Engineer: The target is flavin reductase from Candidimonas nitroreducens: MPIGNTADFDERFFRCALGRFATGVTIVTTLDASGAPVGLTANSFCSVSLAPPLILWSLNIGARSLSVFRAAKRFNVNVLASHQSKLSDLFGRPAADPSRDARFEQVQYVSGPTGVPLIEGCCAWFECVSKSHYYEGDHIIFVARVERCGLGDEQPLAFHGGKYCYPKSLEAFTMEDGV

The starting minibinder is: GEEEISEEEKNEYYDILFDFIEKIVEKLSPEEMRELAKKIIEANGLDAEEYFSKANSGEESKYTYVVIMFLVFQELDFSNLEEVKEILLEAAER

Co-folded model of the target and the binder:
């Protein structure tokens, strides 16, 4: 069975190949130097270690909020639920006015123990302390220790092939096999 | 024996360069950022139009030039990075 791999792929082909890997969707939140909330949609979240509890995510060097995240000692990862695709879109775009980020007026959140936002209605939360970071290609990888985490009851939001979806267990499909 | 910089040392050096870039981004227009990126690329004997052609897929943005500059930094040895640091420092202080 031939596999059509190529060494001559361009960025468009590479993005297409990456898009075949379904991900969750997160909003990573923190505070800027003045204590104002900042957030960004990311699908680069990944677990690193269970003991100690470590996660990572990566951010494009060209992000307008890069300086805030480079300076952040604490941040939260808010794992979006299936009903939160509009929040994903909202935080996937830069603020219309960087000096007046009104996006947090459109979301229900609480301040965590250190003031960092926790978005209500998510299916999971990770409260993180920055551990290390690495400059790689056109991104920075942030590694963090998870200080606290939480579970919600909602189904997760997924992203696959440029579209939002939600997972459905394979057992549910087989239970509908009887005609 | 040899005085080689580790990947960890390179990473720390990039932190310094980005500290200057953040100050510069607050001051410069997109056109001024393009000229700064061009100066850095050409000072290191590289072809600025080659780098710009790969990045010109949409709106002009000063953050596009931040990405371009960082891609260039990864091509440079340590002595060339020191020269870049001086260029960035001068730009940040004007």
């Amino acid at each position: 069975m031939p596999i059509g791999n190529t060494a001559d792929f361009d960025e468009r082909f590479f993005r297409c190949a990456l898009g075949r890997f379904a991900t969750g969707v997160t909003i990573v939140t923190t505070l800027d130097a003045s204590g104002a909330p900042v957030g960004l949609t990311a699908n680069s979240f990944c677990s690193v270690s269970l003991a100690p509890p470590l996660i990572l995510w990566s951010l494009n060097i060209g992000a307008r909020s890069l300086s805030v995240f480079r300076a952040a000692k604490r941040f939260n990862v808010n794992v979006l639920a299936s009903h939160q695709s509009k929040l994903s879109d909202l935080f996937g775009r830069p603020a219309a006015d960087p000096s007046r980020d009104a996006r947090f007026e459109q979301v229900q959140y609480v301040s965590g123990p250190t003031g960092v936002p926790l978005i209500e209605g998510c299916c999971a939360w990770f409260e993180c302390v920055s551990k290390s970071h690495y400059y790689e290609g056109d991104h920075i990888i942030f590694v963090a220790r998870v200080e606290r985490c939480g579970l919600g009851d909602e189904q997760p939001l997924a992203f696959h092939g440029g579209k939002y979806c939600y997972p459905k267990s394979l057992e549910a499909f087989t239970m509908e096999d009887g005609v | 024996g040899e005085e080689e910089i580790s990947e960890e040392e390179k990473n720390e050096y990039y932190d310094i360069l980005f500290d200057f870039i953040e100050k510069i981004v607050e001051k410069l227009s997109p056109e001024e950022m393009r000229e700064l990126a061009k100066k850095i690329i050409e000072a290191n004997g590289l072809d600025a139009e080659e780098y710009f052609s790969k990045a010109n897929s949409g709106e002009e943005s000063k953050y596009t030039y931040v990405v371009i500059m960082f891609l260039v930094f990864q091509e440079l040895d340590f002595s060339n990075l020191e020269e870049v640091k001086e260029i960035l420092l001068e730009a940040a202080e004007r």

Analyst: All structures and binding effects here are predicted by computation, not measured in a laboratory.

Engineer: The first trial makes E22Y, Y63W and Q74N in the binder. What happens?

Analyst: Predicted binding is much weaker, so the starting design remains the baseline. In helix 1, Y22 still touches target S67 but cannot replace the glutamate's salt bridge to target R70. In helix 4, W63 meets target G62 and R64 just as tyrosine does, while the shorter N74 keeps the hydrogen bond to target G137's backbone but loses the packing there. Binder L71 picks up G137, but binder N11, F18 and V67 each give up an interaction. The cost could be shared among the substitutions.

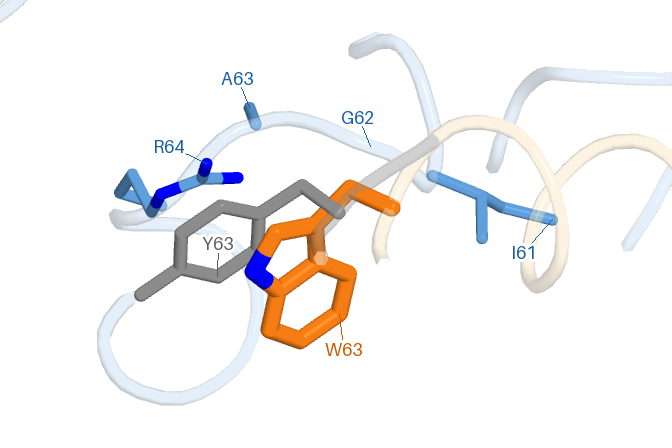
Y63W beside target I61, G62, A63 and R64, with the old side chain gray, the new one orange and the target's residues blue. In every panel, a dashed line is a polar contact in that particular model; only those that persist from model to model count as bonds in the text.

Engineer: What about N11Q with L46F?

Analyst: Computed binding goes up, and this becomes the baseline. In helix 1, the longer Q11 gives up asparagine's hydrogen bond to the backbone of target H133, keeps the one to Y135's backbone, and now lies against Y135 as well as Y134. Binder L71 also reaches target D138. Glutamine's extra reach may suit this aromatic strand, though F46, in a loop with no lasting target contact, could contribute too.

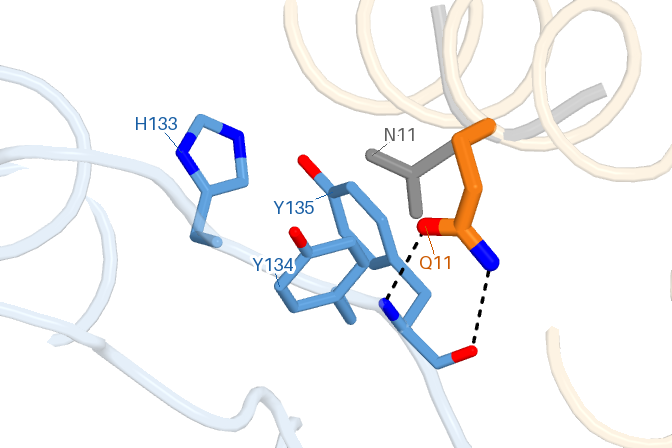
N11Q with target H133, Y134 and Y135.

Engineer: How do D77N and S79K fare?

Analyst: They are predicted to impair binding and are not kept. Binder position 77 is in a loop and 79 in helix 5, and neither engages the target before or after. Binder D15 loses its packing against target H133, and L71 against target D138. Removing a negative charge and adding a positive one may act indirectly.

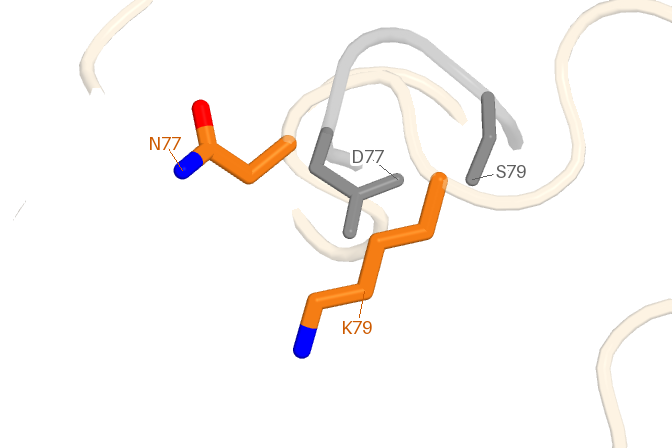
D77N and S79K, with no target residue near enough to draw.

Engineer: And M33V, Y51E and N56G?

Analyst: Predicted binding is far weaker, so the baseline stays. These binder positions lie in helix 2, helix 3 and a loop, all without steady target contact, and the contacts don't explain the drop. Valine and glycine favor helices less than many residues, and replacing a ring with a charge can disturb packing, so the binder's fold may suffer.

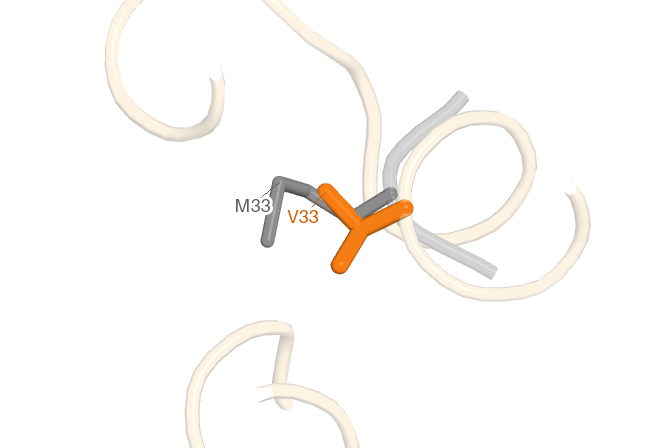
M33V, with no target residue within drawing range.

Engineer: What do I21T, S61N and A91V do?

Analyst: Predicted binding is stronger, and all three enter the baseline alongside Q11 and F46. They sit in binder helix 1, a loop and helix 5, and none holds a contact with the target in either form. The visible gain is that binder F18 now touches target S67. A subtle repositioning of helix 1 is plausible, but no single substitution can be credited.

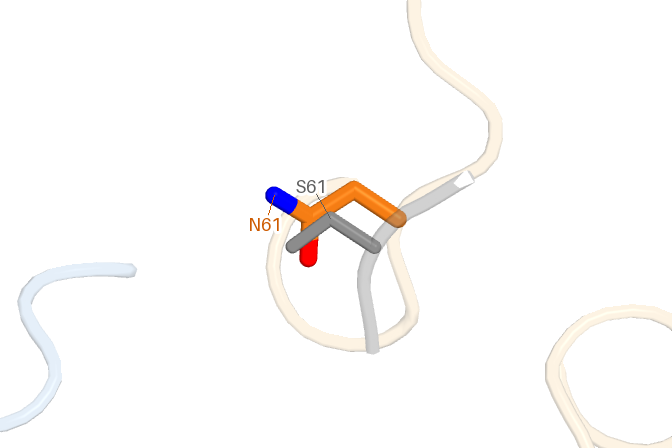
S61N, with no target residue close enough to show.

Engineer: Next come L28F and I68P.

Analyst: Computed binding goes down, and both are dropped. Neither the loop position 28 nor position 68 in helix 4 engages the target, yet binder F18 loses target S67. Proline lacks the backbone hydrogen a helix needs, so it may distort helix 4, which carries several interface residues.

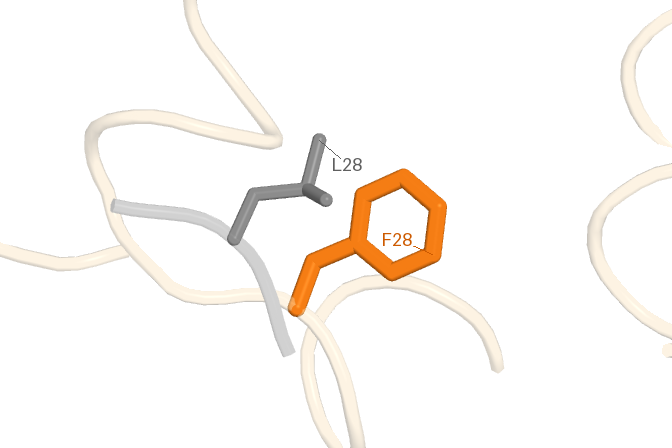
L28F, with no target residue in range.

Engineer: What happens with L71M and Q74E?

Analyst: The pair is predicted to impair binding severely, with no reliable placement of the binder, so the baseline holds. In the baseline's helix 4, L71 rests against target G137 and D138, and Q74 hydrogen-bonds to G137's backbone. Glutamate cannot donate a hydrogen bond as glutamine can, and it brings negative charge toward a loop flanked by target E136 and D138. That may matter, as may methionine's greater flexibility.

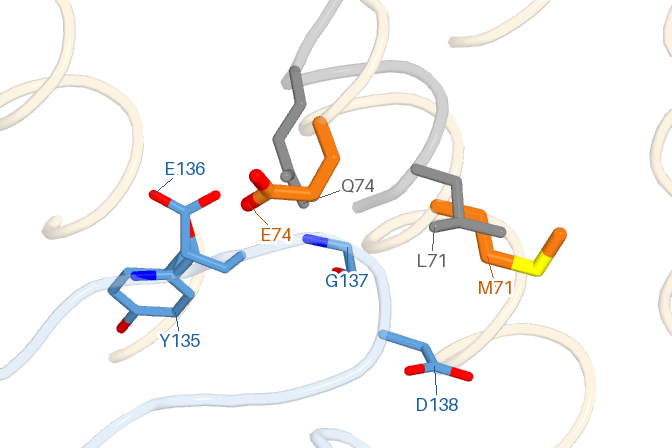
Q74E and L71M, with the variant laid onto the earlier design's pose, near target Y135, E136, G137 and D138.

Engineer: How about F20Y, E22G and M33V?

Analyst: Predicted binding is weaker, and none is retained. In this baseline, binder E22 touches and hydrogen-bonds to target S67. Glycine gives up both interactions and may also loosen helix 1. Binder positions 20 and 33 have no lasting target contact either way, though they could affect the fold.

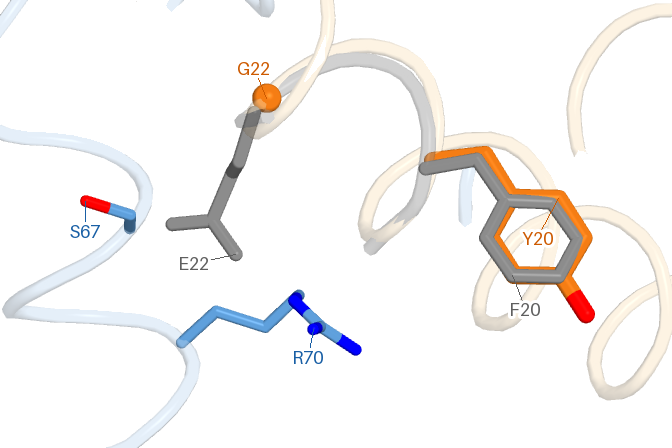
E22G and F20Y with target S67 and R70.

Engineer: What comes of I5P, L17F and D77N?

Analyst: Computed binding goes down, leaving the baseline as it is. Binder positions 5 and 77 are in loops and 17 is in helix 1, none directly engaging the target. Still, binder F18 trades target S67 for I61, V67 loses target D138, and L71 loses target G137. The larger ring at 17 might shift the helices, but that is an inference.

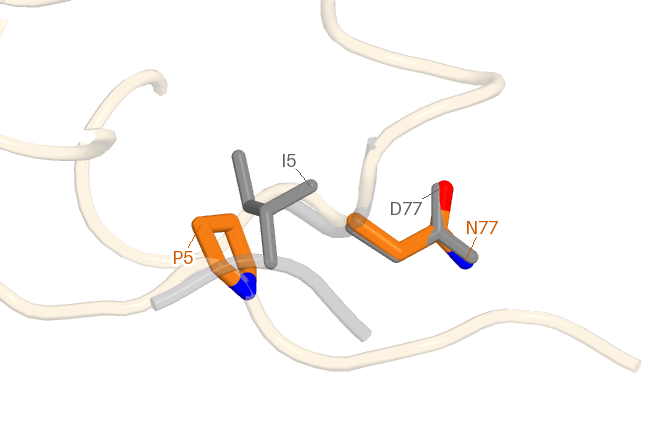
I5P and D77N, with the old binder laid onto the new pose and no target residue close enough to draw.

Engineer: And Y14I, F18V and D19Q, all in helix 1?

Analyst: Predicted binding is much weaker, with no dependable docking arrangement, so they are discarded. In the baseline, Y14 leans on target Y135, F18 fits among target L66, S67, R70 and Y135, and D19 forms a salt bridge with R70. Smaller branched side chains probably cannot cover the same surface as the rings, and glutamine removes the charge pairing.

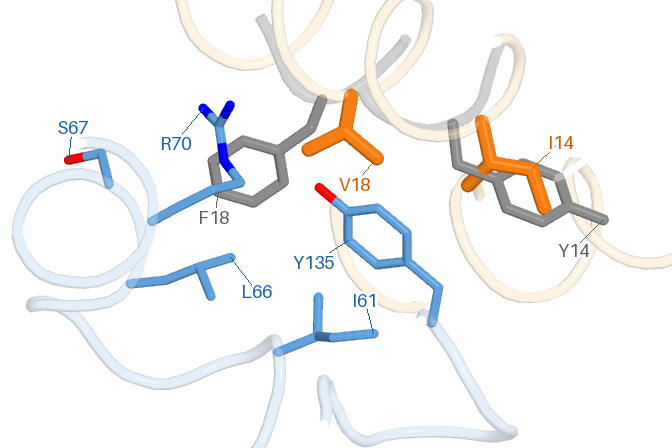
F18V and Y14I with target I61, L66, S67, R70 and Y135.

Engineer: What is the effect of E12K with G58P?

Analyst: Computed binding is essentially unchanged, and the baseline stays. Neither binder position 12 in helix 1 nor 58 in a loop has a steady target contact before or after. This charge reversal and loop proline appear to be tolerated together.

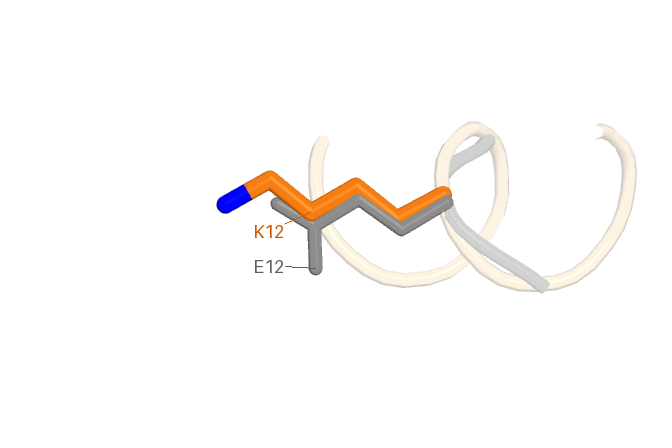
E12K, with no target residue nearby to draw.

Engineer: What about M33V paired with D77N?

Analyst: Computed binding goes down sharply, so the pair is not kept. Neither position engages the target, but binder F18 and E22 both lose their packing against target S67. That suggests an indirect effect on how helix 1 sits.

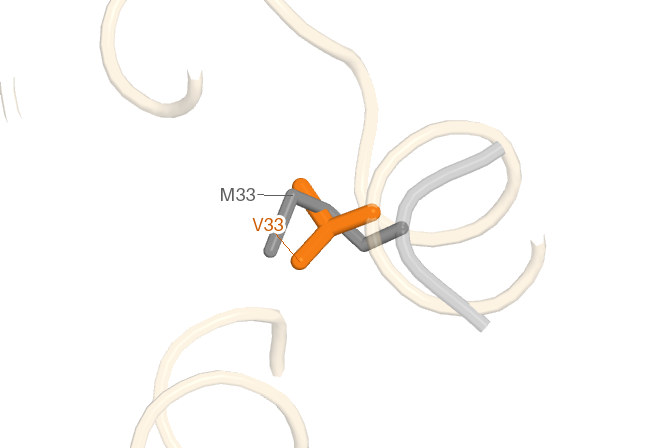
M33V, with no target residue close enough to include.

Engineer: And M33V paired with S79K?

Analyst: This too is predicted to impair binding greatly, and the baseline is unchanged. Again neither position contacts the target, while binder Q11 loses packing against target Y135 and E22 against target S67. Every variant containing M33V has weaker predicted binding, which suggests that methionine supports the fold from helix 2, although the substitution never appears alone.

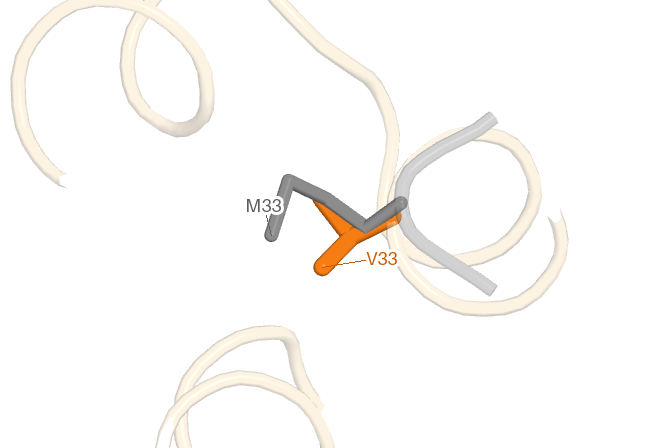
M33V, shown without target residues because none is near enough.

Engineer: How do D15P, V66P and L71R fare?

Analyst: Predicted binding is far weaker and the binder's position becomes uncertain, so none carries forward. The baseline's D15 forms a salt bridge with target R70, and both touches and hydrogen-bonds to target H133 and Y135. Proline offers neither the charge nor those hydrogen bonds. Binder V66 only grazes target I61, but proline there may bend helix 4. Arginine also replaces L71's compact nonpolar contact with target G137 and D138.

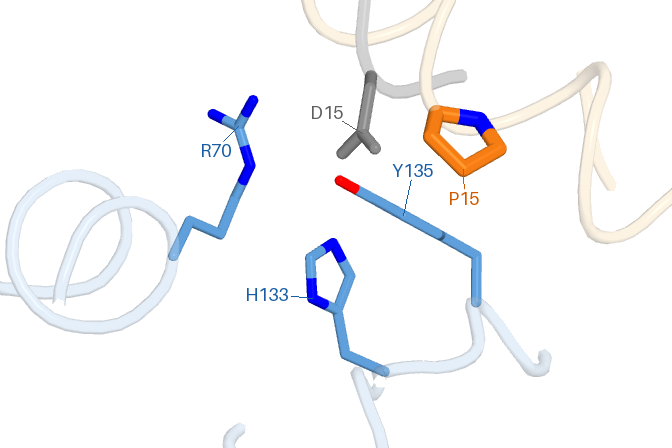
D15P with target R70, H133 and Y135.

Engineer: What do Y14E and L71E do?

Analyst: Computed binding goes down steeply, with no trustworthy bound arrangement, and the baseline stands. Binder position 14 loses the ring that lies against target Y135, and 71 puts a negative charge where leucine meets target G137 and the acidic D138. Lost packing and repulsion are both plausible causes.

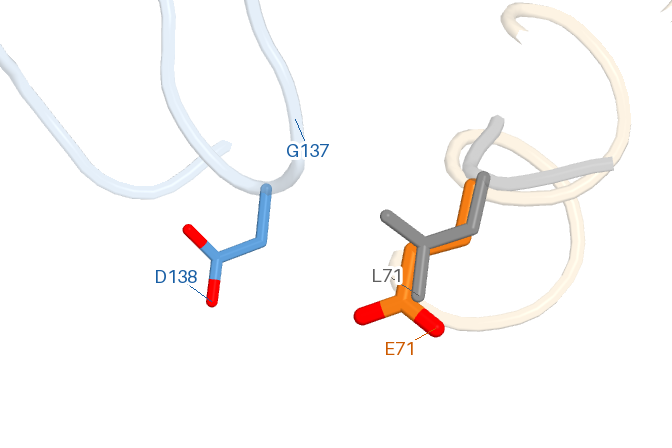
L71E, with the variant laid onto the earlier design's pose, beside target G137 and D138.

Engineer: What about D15H, Y63L and F70V?

Analyst: They are predicted to impair binding heavily and are set aside, with the docking again unresolved. Histidine lacks the negative charge that pairs binder D15 with target R70. Helix 4 also loses the rings of Y63, against target G62 and R64, and F70, against target I61 and Y135. Any of these losses could matter.

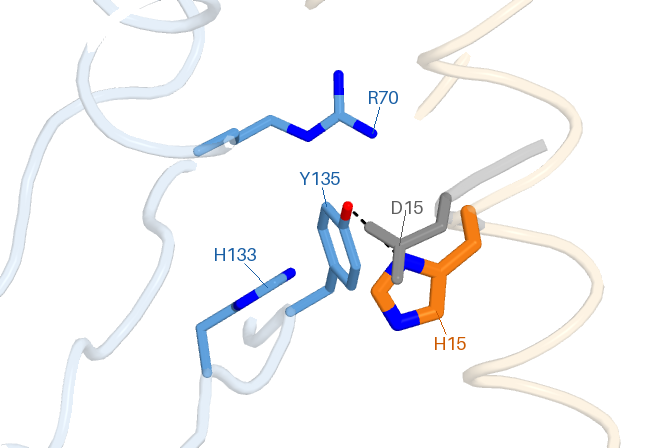
D15H with target R70, H133 and Y135.

Engineer: And V66A with F70Y?

Analyst: Predicted binding is weaker, so the baseline is retained. In helix 4, alanine loses valine's faint contact with target I61, while Y70 keeps I61 but loses target Y135. Binder F18 and L71 gain I61, but F18 loses target S67, Y63 loses target G62, and V67 loses target D138. The added hydroxyl may fit poorly in this nonpolar patch, or the smaller alanine may let the helix shift.

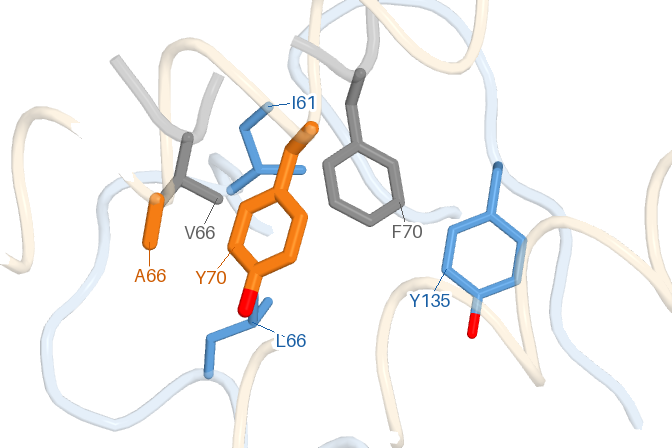
F70Y and V66A with target I61, L66 and Y135.

Engineer: Which design comes out best overall?

Analyst: The one carrying N11Q, I21T, L46F, S61N and A91V. Its predicted binding is stronger than the starting design's, and its interface is modelled with confidence.

Its sequence is: GEEEISEEEKQEYYDILFDFTEKIVEKLSPEEMRELAKKIIEANGFDAEEYFSKANSGEENKYTYVVIMFLVFQELDFSNLEEVKEILLEVAER

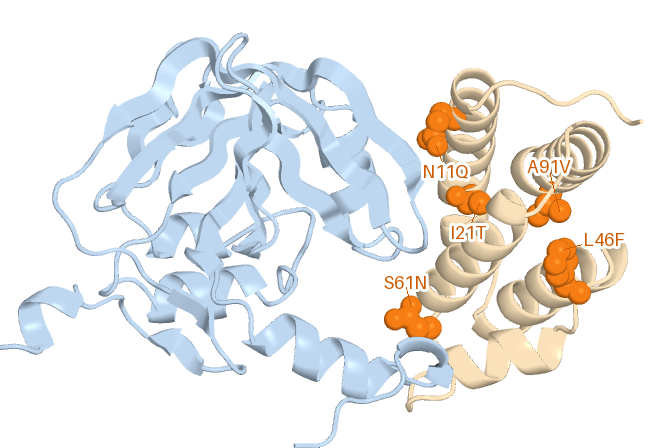
The whole final complex, with the target pale blue, the binder pale orange and side chains that differ from the start as orange spheres.

Engineer: What does this target want from a binder?

Analyst: The predictions favor two helices covering target Y135, I61 and R70. On binder helix 1, they favor glutamine at 11 along target Y134 and Y135, aromatic rings at 14 and 18 against Y135, and aspartates at 15 and 19 to pair with R70. D15 also hydrogen-bonds to target H133 and Y135, and E22 to target S67.

On binder helix 4, they favor Y63 against target G62 and R64, nonpolar V67 and F70 around target I61, L71 against target G137 and D138, and Q74 bonding to G137's backbone. Because substitutions come in groups, these preferences describe the combination more securely than any one residue.

The predictions disfavor shrinking the interface rings, removing the acids facing target R70, putting proline or glycine in the contact helices, and adding acids beside target E136 and D138. Binder E7 already lies near E136, a possible repulsion that remains untested. Away from the interface, they favor keeping binder M33, D77 and S79, since variants changing them lose predicted binding even though those positions make no steady contact with the target.